The nanobody covered a patch of an ArsR family transcriptional regulator from the Rhizobium/Agrobacterium group, where helices, strands and loops offered small hydrophobic surfaces, exposed backbone and several acidic side chains. All structures and outcomes here are a model's predictions, plausible but untested by experiment.

Target: MKSYTTHWSFDRLEASRVLGVLANPHRLLVLGLLIDEEWDVGRLAKKLKLSQSALSQHLRILRDAHLVSTRRDGQMVYYSSTSPEILHILELLNDDFMPVEERKAVAG

Starting nanobody: QVQLQESGGGLVQAGGSLRLSCAASGSTSGIEYMGWYRQAPGKQREFVAISSEKLDVYAGSVKGRFTISRDNAKNTVYLQMNSLEPEDTAVYYCNVGANGRKYWGQGTQVTVSA

In silico complex, binder last:
Amino acid sequence: MKSYTTHWSFDRLEASRVLGVLANPHRLLVLGLLIDEEWDVGRLAKKLKLSQSALSQHLRILRDAHLVSTRRDGQMVYYSSTSPEILHILELLNDDFMPVEERKAVAG
Amino acid sequence: QVQLQESGGGLVQAGGSLRLSCAASGSTSGIEYMGWYRQAPGKQREFVAISSEKLDVYAGSVKGRFTISRDNAKNTVYLQMNSLEPEDTAVYYCNVGANGRKYWGQGTQVTVSA
């Protein structure tokens, strides 16, 4: 790709990779839950109404992209995200895609 | 392990200001961000602000009124809260992300009277 002298000088390859991982409603919801607190896999699957195998595939994608971290406590596996960049994207999405009812409640 | 100590909460009239502090101690070399969440009675804990080396992020409801800052030499994060409203009433929790883990303080009460 040729170099451009534009205001938009961010790393397009890395941004595209991250945005591609985020381009799924389940993965957006998973990240929103994990950025706020730590979750075990069983509780997370129930929250999302997904089988554990379906959730595991989403978590693998997020893990391979380095957007979530794991820790083990005995037989339990816990997930969380401490990425400030992901939190920033989620807050931007709140600004641009908040449902009409939620915008009315915030304004009232 | 990271230990957190908040301070600075209290009672203030609407329109007033408070400044919260949170000092981190212990294994602080892996801190990725420091910040604040809050929990109002009967509500879920919600994001307020974080500060990292690259960026600061604010919840939409506090932008322009709250300012986060850090003193890295002291491993301390501050939240300057201006133009406080009764809706800001909550327990404010210090939150630190370090080495892929989240750490939480015990919380400090902020009460904003009409």

Numbering is sequential along each chain, with no antibody scheme. Each round made replacements in the nanobody's parent sequence, the best design up to that point.

## Round 1

Lys54 to His, Tyr58 to Val and Ala59 to Pro altered CDR2, where the lysine grazed target Glu85 and the other two grazed Glu91. The variant badly underperformed in silico. It could not be placed reliably, and such light contacts did not explain why.

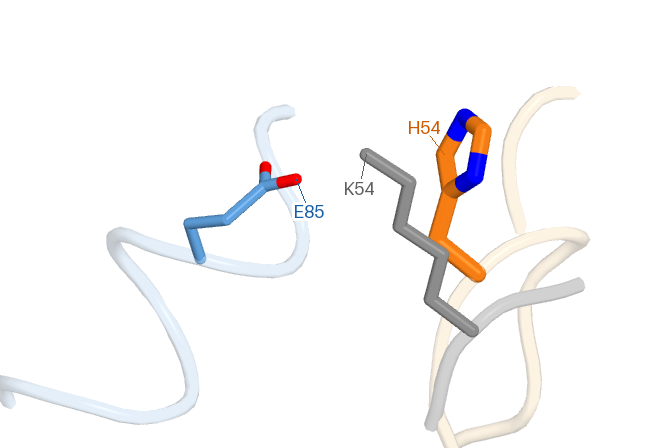
Lys54 to His near target Glu85, with the old side chain gray, the new one orange and target residues blue. Only one of the repeated predictions is pictured each time, with dashes for its possible hydrogen bonds; only those that persist from model to model count as bonds in the text.

## Round 2

Glu32 to Lys reversed the charge of a CDR1 residue hydrogen-bonded to target Thr82. Computed binding fell sharply, leaving no dependable pose. Lysine's amine cannot accept a hydrogen bond, and its positive charge may also have been unwelcome.

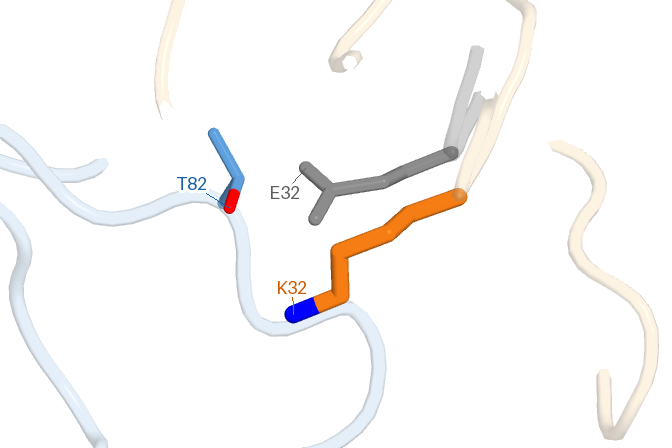
Glu32 to Lys beside target Thr82.

## Round 3

Lys102 to His changed a CDR3 residue that lay against target Ile35, Asp36 and Glu37 and hydrogen-bonded to the backbone of Ile35 and Ser81. This was predicted to strengthen binding and became the parent sequence. Histidine kept those bonds, added one to the Leu34 backbone and rested against Glu37 and Thr82, suggesting that its compact polar ring fitted better.

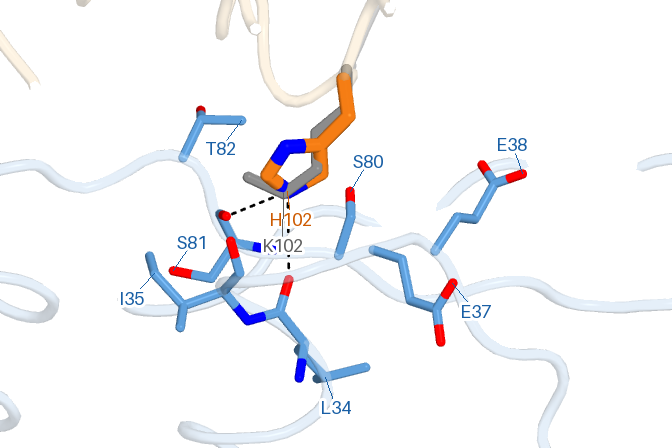
Lys102 to His among target Leu34, Ile35, Glu37, Ser81 and Thr82.

## Round 4

Glu53 to Gln (CDR2) and Asn99 to Gln (CDR3), both without lasting target contacts, accompanied His102 to Met at the backbone-bonding site. Computed binding went down. Methionine touched target Ile35, Asp36, Glu37 and Thr82 without the hydrogen bonds, a possible cost, though the glutamines could have contributed.

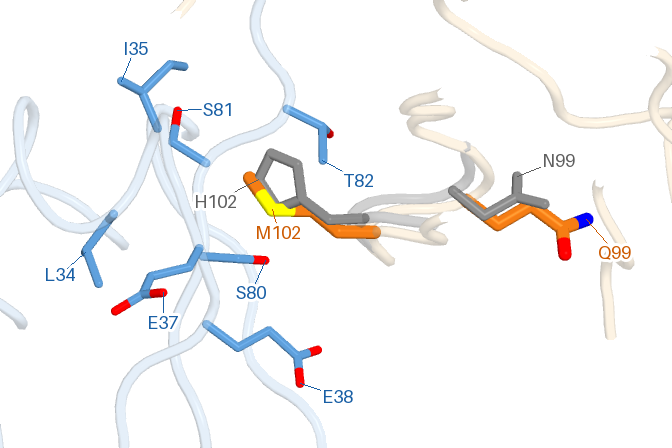
His102 to Met and Asn99 to Gln, with target Leu34, Ile35, Glu37 and Thr82.

## Round 5

Gly30 to Ser changed a CDR1 position with no regular contact, and Leu55 to Phe a CDR2 residue resting on target Pro84. The pair outperformed the parent sequence in silico and was kept. Phe55 reached Pro84, Glu85 and His88, while Ser30 stayed clear. Nanobody Glu32 also settled against target Thr82, and the Gly60 backbone bonded to target Glu91. Broader aromatic coverage plausibly helped, but neither replacement was tested alone.

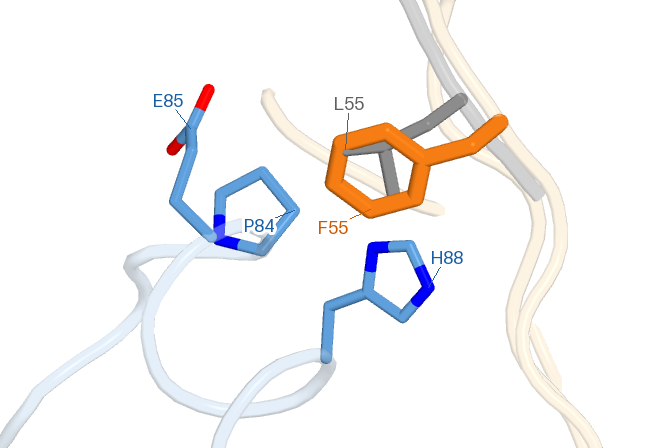
Leu55 to Phe against target Pro84, Glu85 and His88.

## Round 6

Val57 to Met, Gly97 to Ser and Gly100 to Arg came together. The CDR2 valine contacted target Leu87, His88 and Glu91; in CDR3, Gly97 brushed Thr82 and the Gly100 backbone bonded to Ser80 and Thr82. The set was predicted to be strongly deleterious. No convincing complex emerged, perhaps because larger side chains crowded these close contacts.

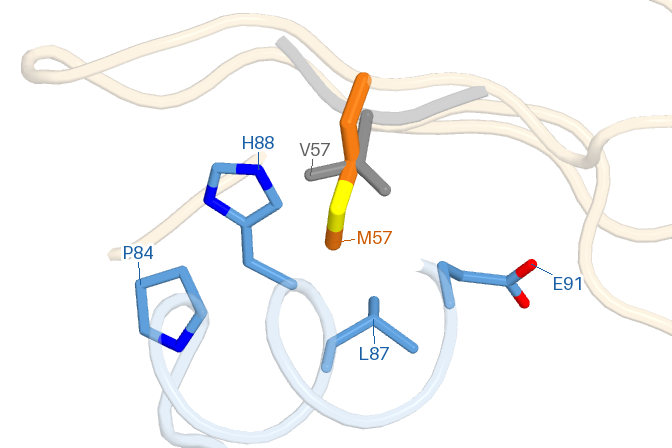
Val57 to Met near target Leu87, His88 and Glu91.

## Round 7

Gly97 to Ala and Asn99 to Gly changed residues that skimmed target Thr82, while His102 to Leu removed the ring bonded to the Leu34, Ile35 and Ser81 backbone. Computed binding went up, and all three were carried forward. Ala97 sat against Thr82, Gly99 made no lasting contact, and Leu102 met Glu37, Ser80 and Thr82. Nanobody Gly100 lost its bond to Thr82. Snugger nonpolar contact may have outweighed the lost hydrogen bonds.

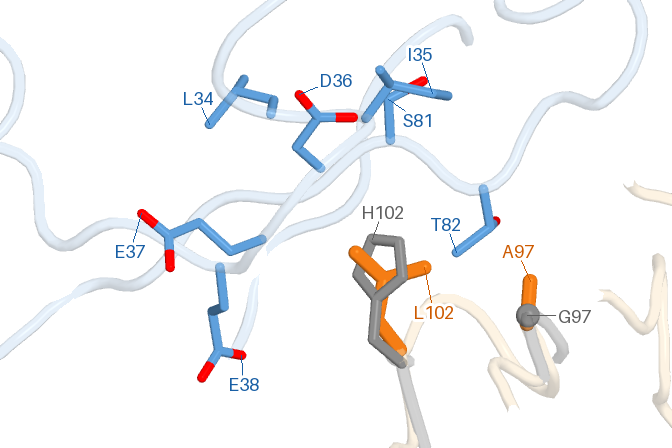
His102 to Leu and Gly97 to Ala, with target Ile35, Glu37 and Thr82.

## Round 8

Ser52 to Tyr, Gly100 to Arg and Arg101 to Ser affected contacts with target Pro84, Ser80 and Arg71, respectively. Together they were predicted to weaken binding greatly, and the pose became unreliable. Any benefit from removing the like-charge arginine pairing may have been swamped by bulk at 52 or 100.

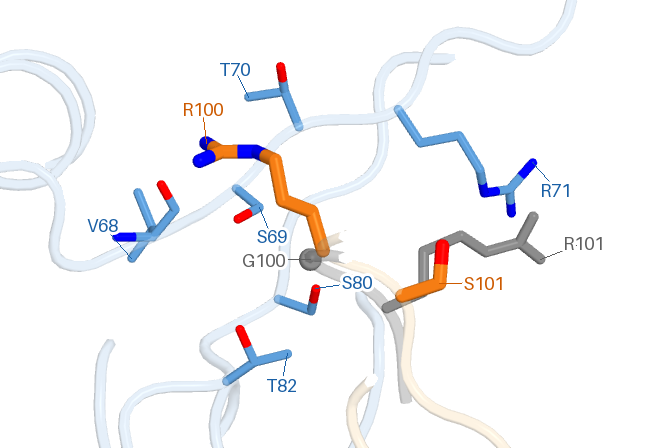
Gly100 to Arg and Arg101 to Ser laid onto the parent sequence's pose, near target Arg71, Ser80 and Thr82.

## Round 9

Leu102 to His restored the ring where leucine touched target Glu37, Ser80 and Thr82. The predicted effect was neutral, so leucine stayed. Histidine bonded to the Ile35 and Ser81 backbone and touched Thr82. Either chemistry apparently served, suggesting that round 7's gain owed more to its other replacements.

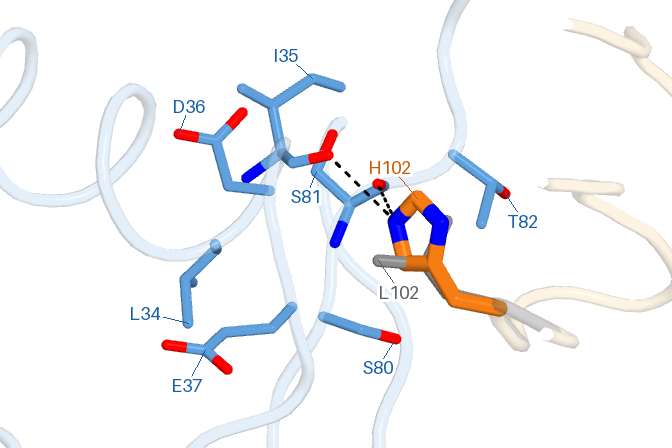
Leu102 to His among target Ile35, Glu37, Ser81 and Thr82.

## Round 10

Ala97 to Gly removed a methyl against target Thr82, and Arg101 to Asn shortened the residue lying along target Arg71. This variant underperformed in silico. Gly97 only grazed Thr82, and Asn101 only grazed Arg71, Ser80 and Thr82, although nanobody Ile50 gained contact with target Pro84. The lost CDR3 contact may have mattered more than relief from charge repulsion.

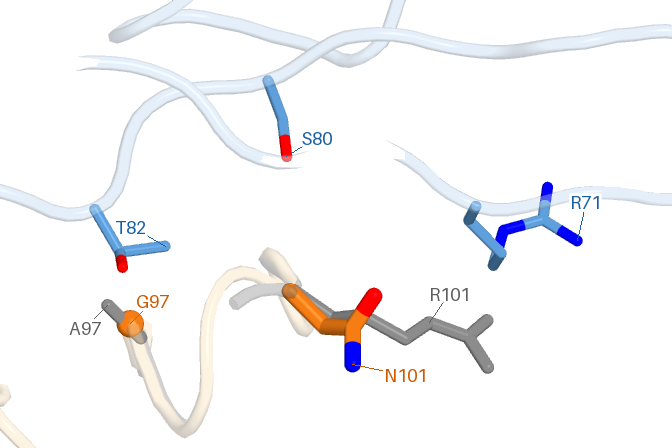
Arg101 to Asn and Ala97 to Gly near target Arg71, Ser80 and Thr82.

## Round 11

Leu102 to Tyr enlarged the side chain beside target Glu37, Ser80 and Thr82. Computed binding dropped steeply. Yet tyrosine bonded to the Leu34, Ile35 and Ser81 backbone and touched Asp36, Glu37 and Thr82. Those contacts did not explain the drop; the ring may simply have been too large.

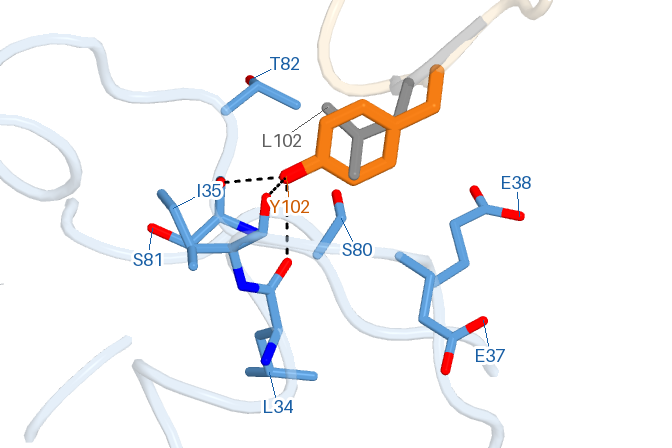
Leu102 to Tyr among target Leu34, Ile35, Glu37, Ser81 and Thr82.

## Round 12

Ser52 to Thr, Ala97 to Tyr and Gly100 to Gln enlarged small residues touching target Pro84, Thr82 and Ser80, respectively. The combination was predicted to be severely deleterious, with no trustworthy pose. Crowding was again plausible, though no single replacement could be blamed.

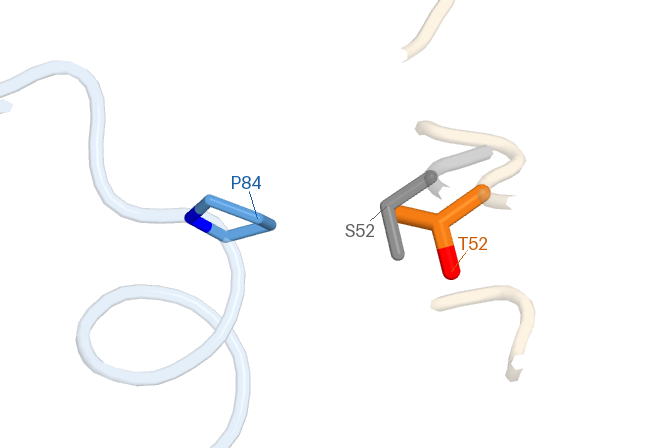
Ser52 to Thr beside target Pro84.

## Round 13

Lys54 to Arg changed a residue by then salt-bridged to target Glu85, and Tyr58 to His one that brushed Glu91. Computed binding hardly moved, and the parent sequence stood. Arginine kept the bridge and lay against Glu85, while histidine remained peripheral, so the essential chemistry seemed preserved.

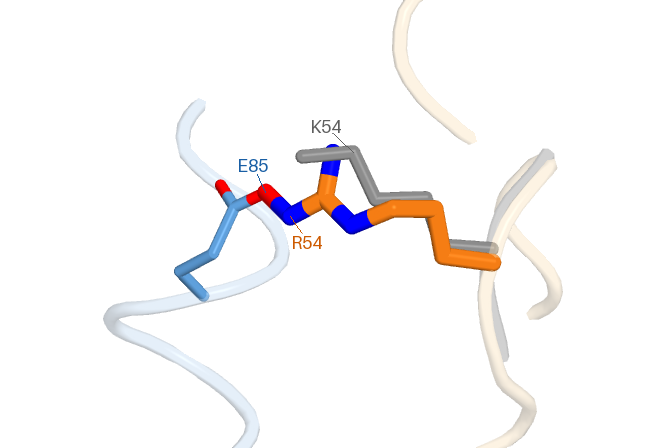
Lys54 to Arg beside target Glu85.

## Round 14

Tyr33 to Arg, Phe55 to Gly and Leu102 to Phe were combined. In CDR1, the tyrosine covered target Thr82, Pro84 and Leu87; Phe55 covered Pro84, Glu85 and His88; Leu102 met Glu37, Ser80 and Thr82. The variant fell far short in silico. Arg33 turned to Ile35 and bonded to its backbone, Gly55 scarcely reached His88, and Phe102 added Ile35 and Asp36 contacts. Nanobody Lys54 traded its salt bridge for contact with target Pro84. Lost coverage at 55 and excess bulk at 102 were both plausible causes.

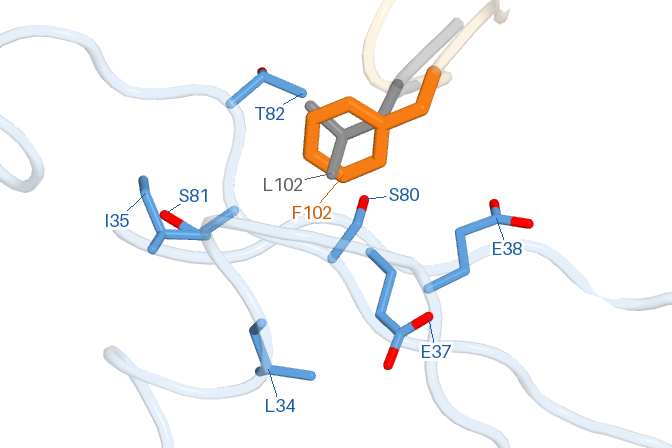
Leu102 to Phe among target Ile35, Glu37, Ser80 and Thr82.

## Round 15

Tyr33 to Arg, again removing the ring over target Thr82, Pro84 and Leu87, joined Ser52 to Ala at Pro84 and Ala97 to Gly at Thr82. The set was predicted to be neutral and was not kept. Arg33 bonded to the Ile35 backbone, Ala52 still touched Pro84, Gly97 receded, and nanobody Lys54 lost its salt bridge. The new bond may have compensated, and Arg33 alone seemed unlikely to explain round 14.

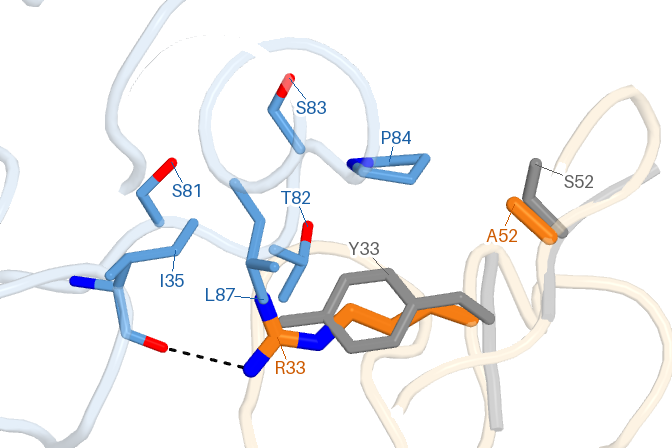
Tyr33 to Arg and Ser52 to Ala near target Ile35, Thr82, Pro84 and Leu87.

## Round 16

Gly99 to Asn reverted a position without lasting target contact. Computed binding held level, and glycine stayed. Asparagine made no lasting contact either. By elimination, Ala97 became the likeliest contributor in round 7, although round 15 had tolerated its loss.

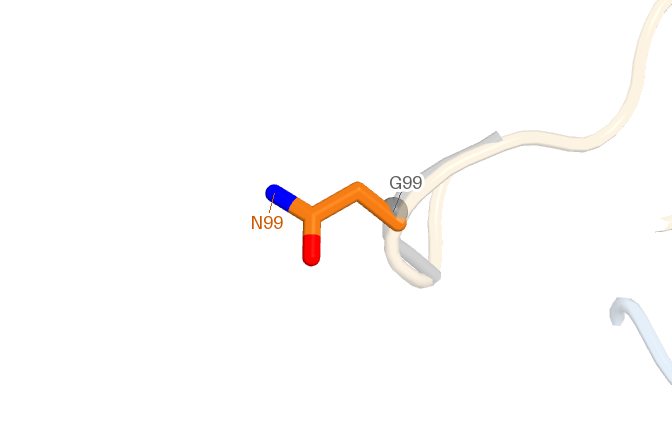
Gly99 to Asn, with no target residue close enough to draw.

## Round 17

Glu32 to Gln removed the charge from the residue bonded to target Thr82. It matched the parent sequence in silico and was not adopted. Glutamine kept that bond and added one to the Thr82 backbone, suggesting that hydrogen bonding mattered more than negative charge.

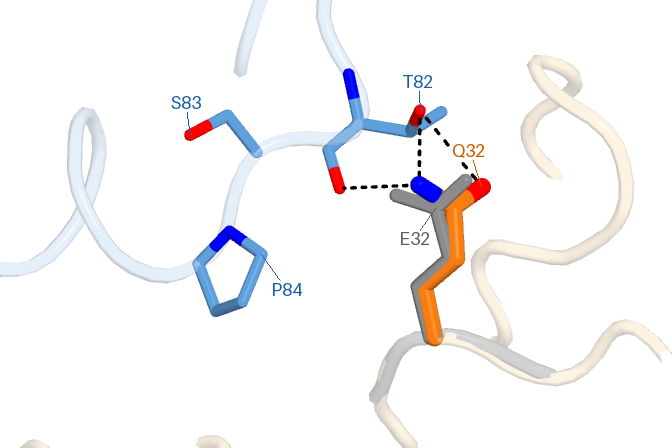
Glu32 to Gln near target Thr82, Ser83 and Pro84.

## The resulting design

The best design came from round 7 and far outperformed the start in silico, with a confidently modelled interface. It carried Gly30 to Ser, Leu55 to Phe, Gly97 to Ala, Asn99 to Gly and Lys102 to Leu.

Final nanobody: QVQLQESGGGLVQAGGSLRLSCAASGSTSSIEYMGWYRQAPGKQREFVAISSEKFDVYAGSVKGRFTISRDNAKNTVYLQMNSLEPEDTAVYYCNVAAGGRLYWGQGTQVTVSA

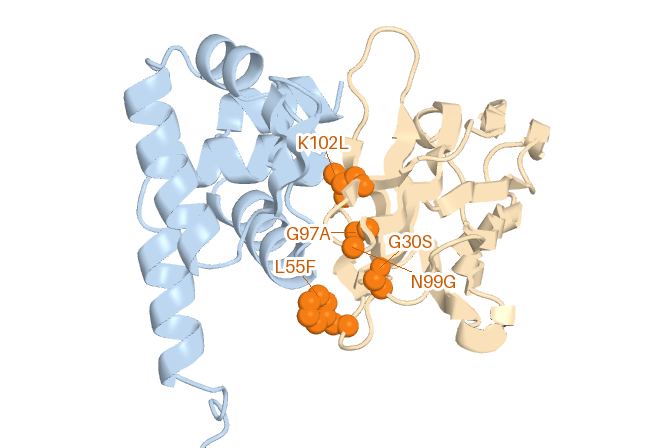
The final complex, with the target pale blue, the nanobody pale orange and side chains differing from the start as orange spheres.

## What the predictions favored

The target's Pro84 to Glu91 helix was covered by nanobody Tyr33, Phe47, Ile50, Phe55 and Val57, and the predictions leaned toward an aromatic ring at 55. Around target Thr82, they favored glutamate or glutamine at 32, a small residue at 97, and leucine or histidine at 102.

Nanobody Tyr37 bonded to target Ile35 and Asp36, and Lys63 paired with target Asp95, though neither was varied. Either lysine or arginine at 54 could bridge to target Glu85.

The predictions disfavored lysine at 32, tyrosine at 102 and possibly phenylalanine there. Every variant that enlarged Ser52 or Gly100 or replaced Arg101 also lost computed binding, always alongside other replacements. The cautious choice was therefore to keep 52 small, 100 as glycine, and Arg101 in place despite the like charge of target Arg71.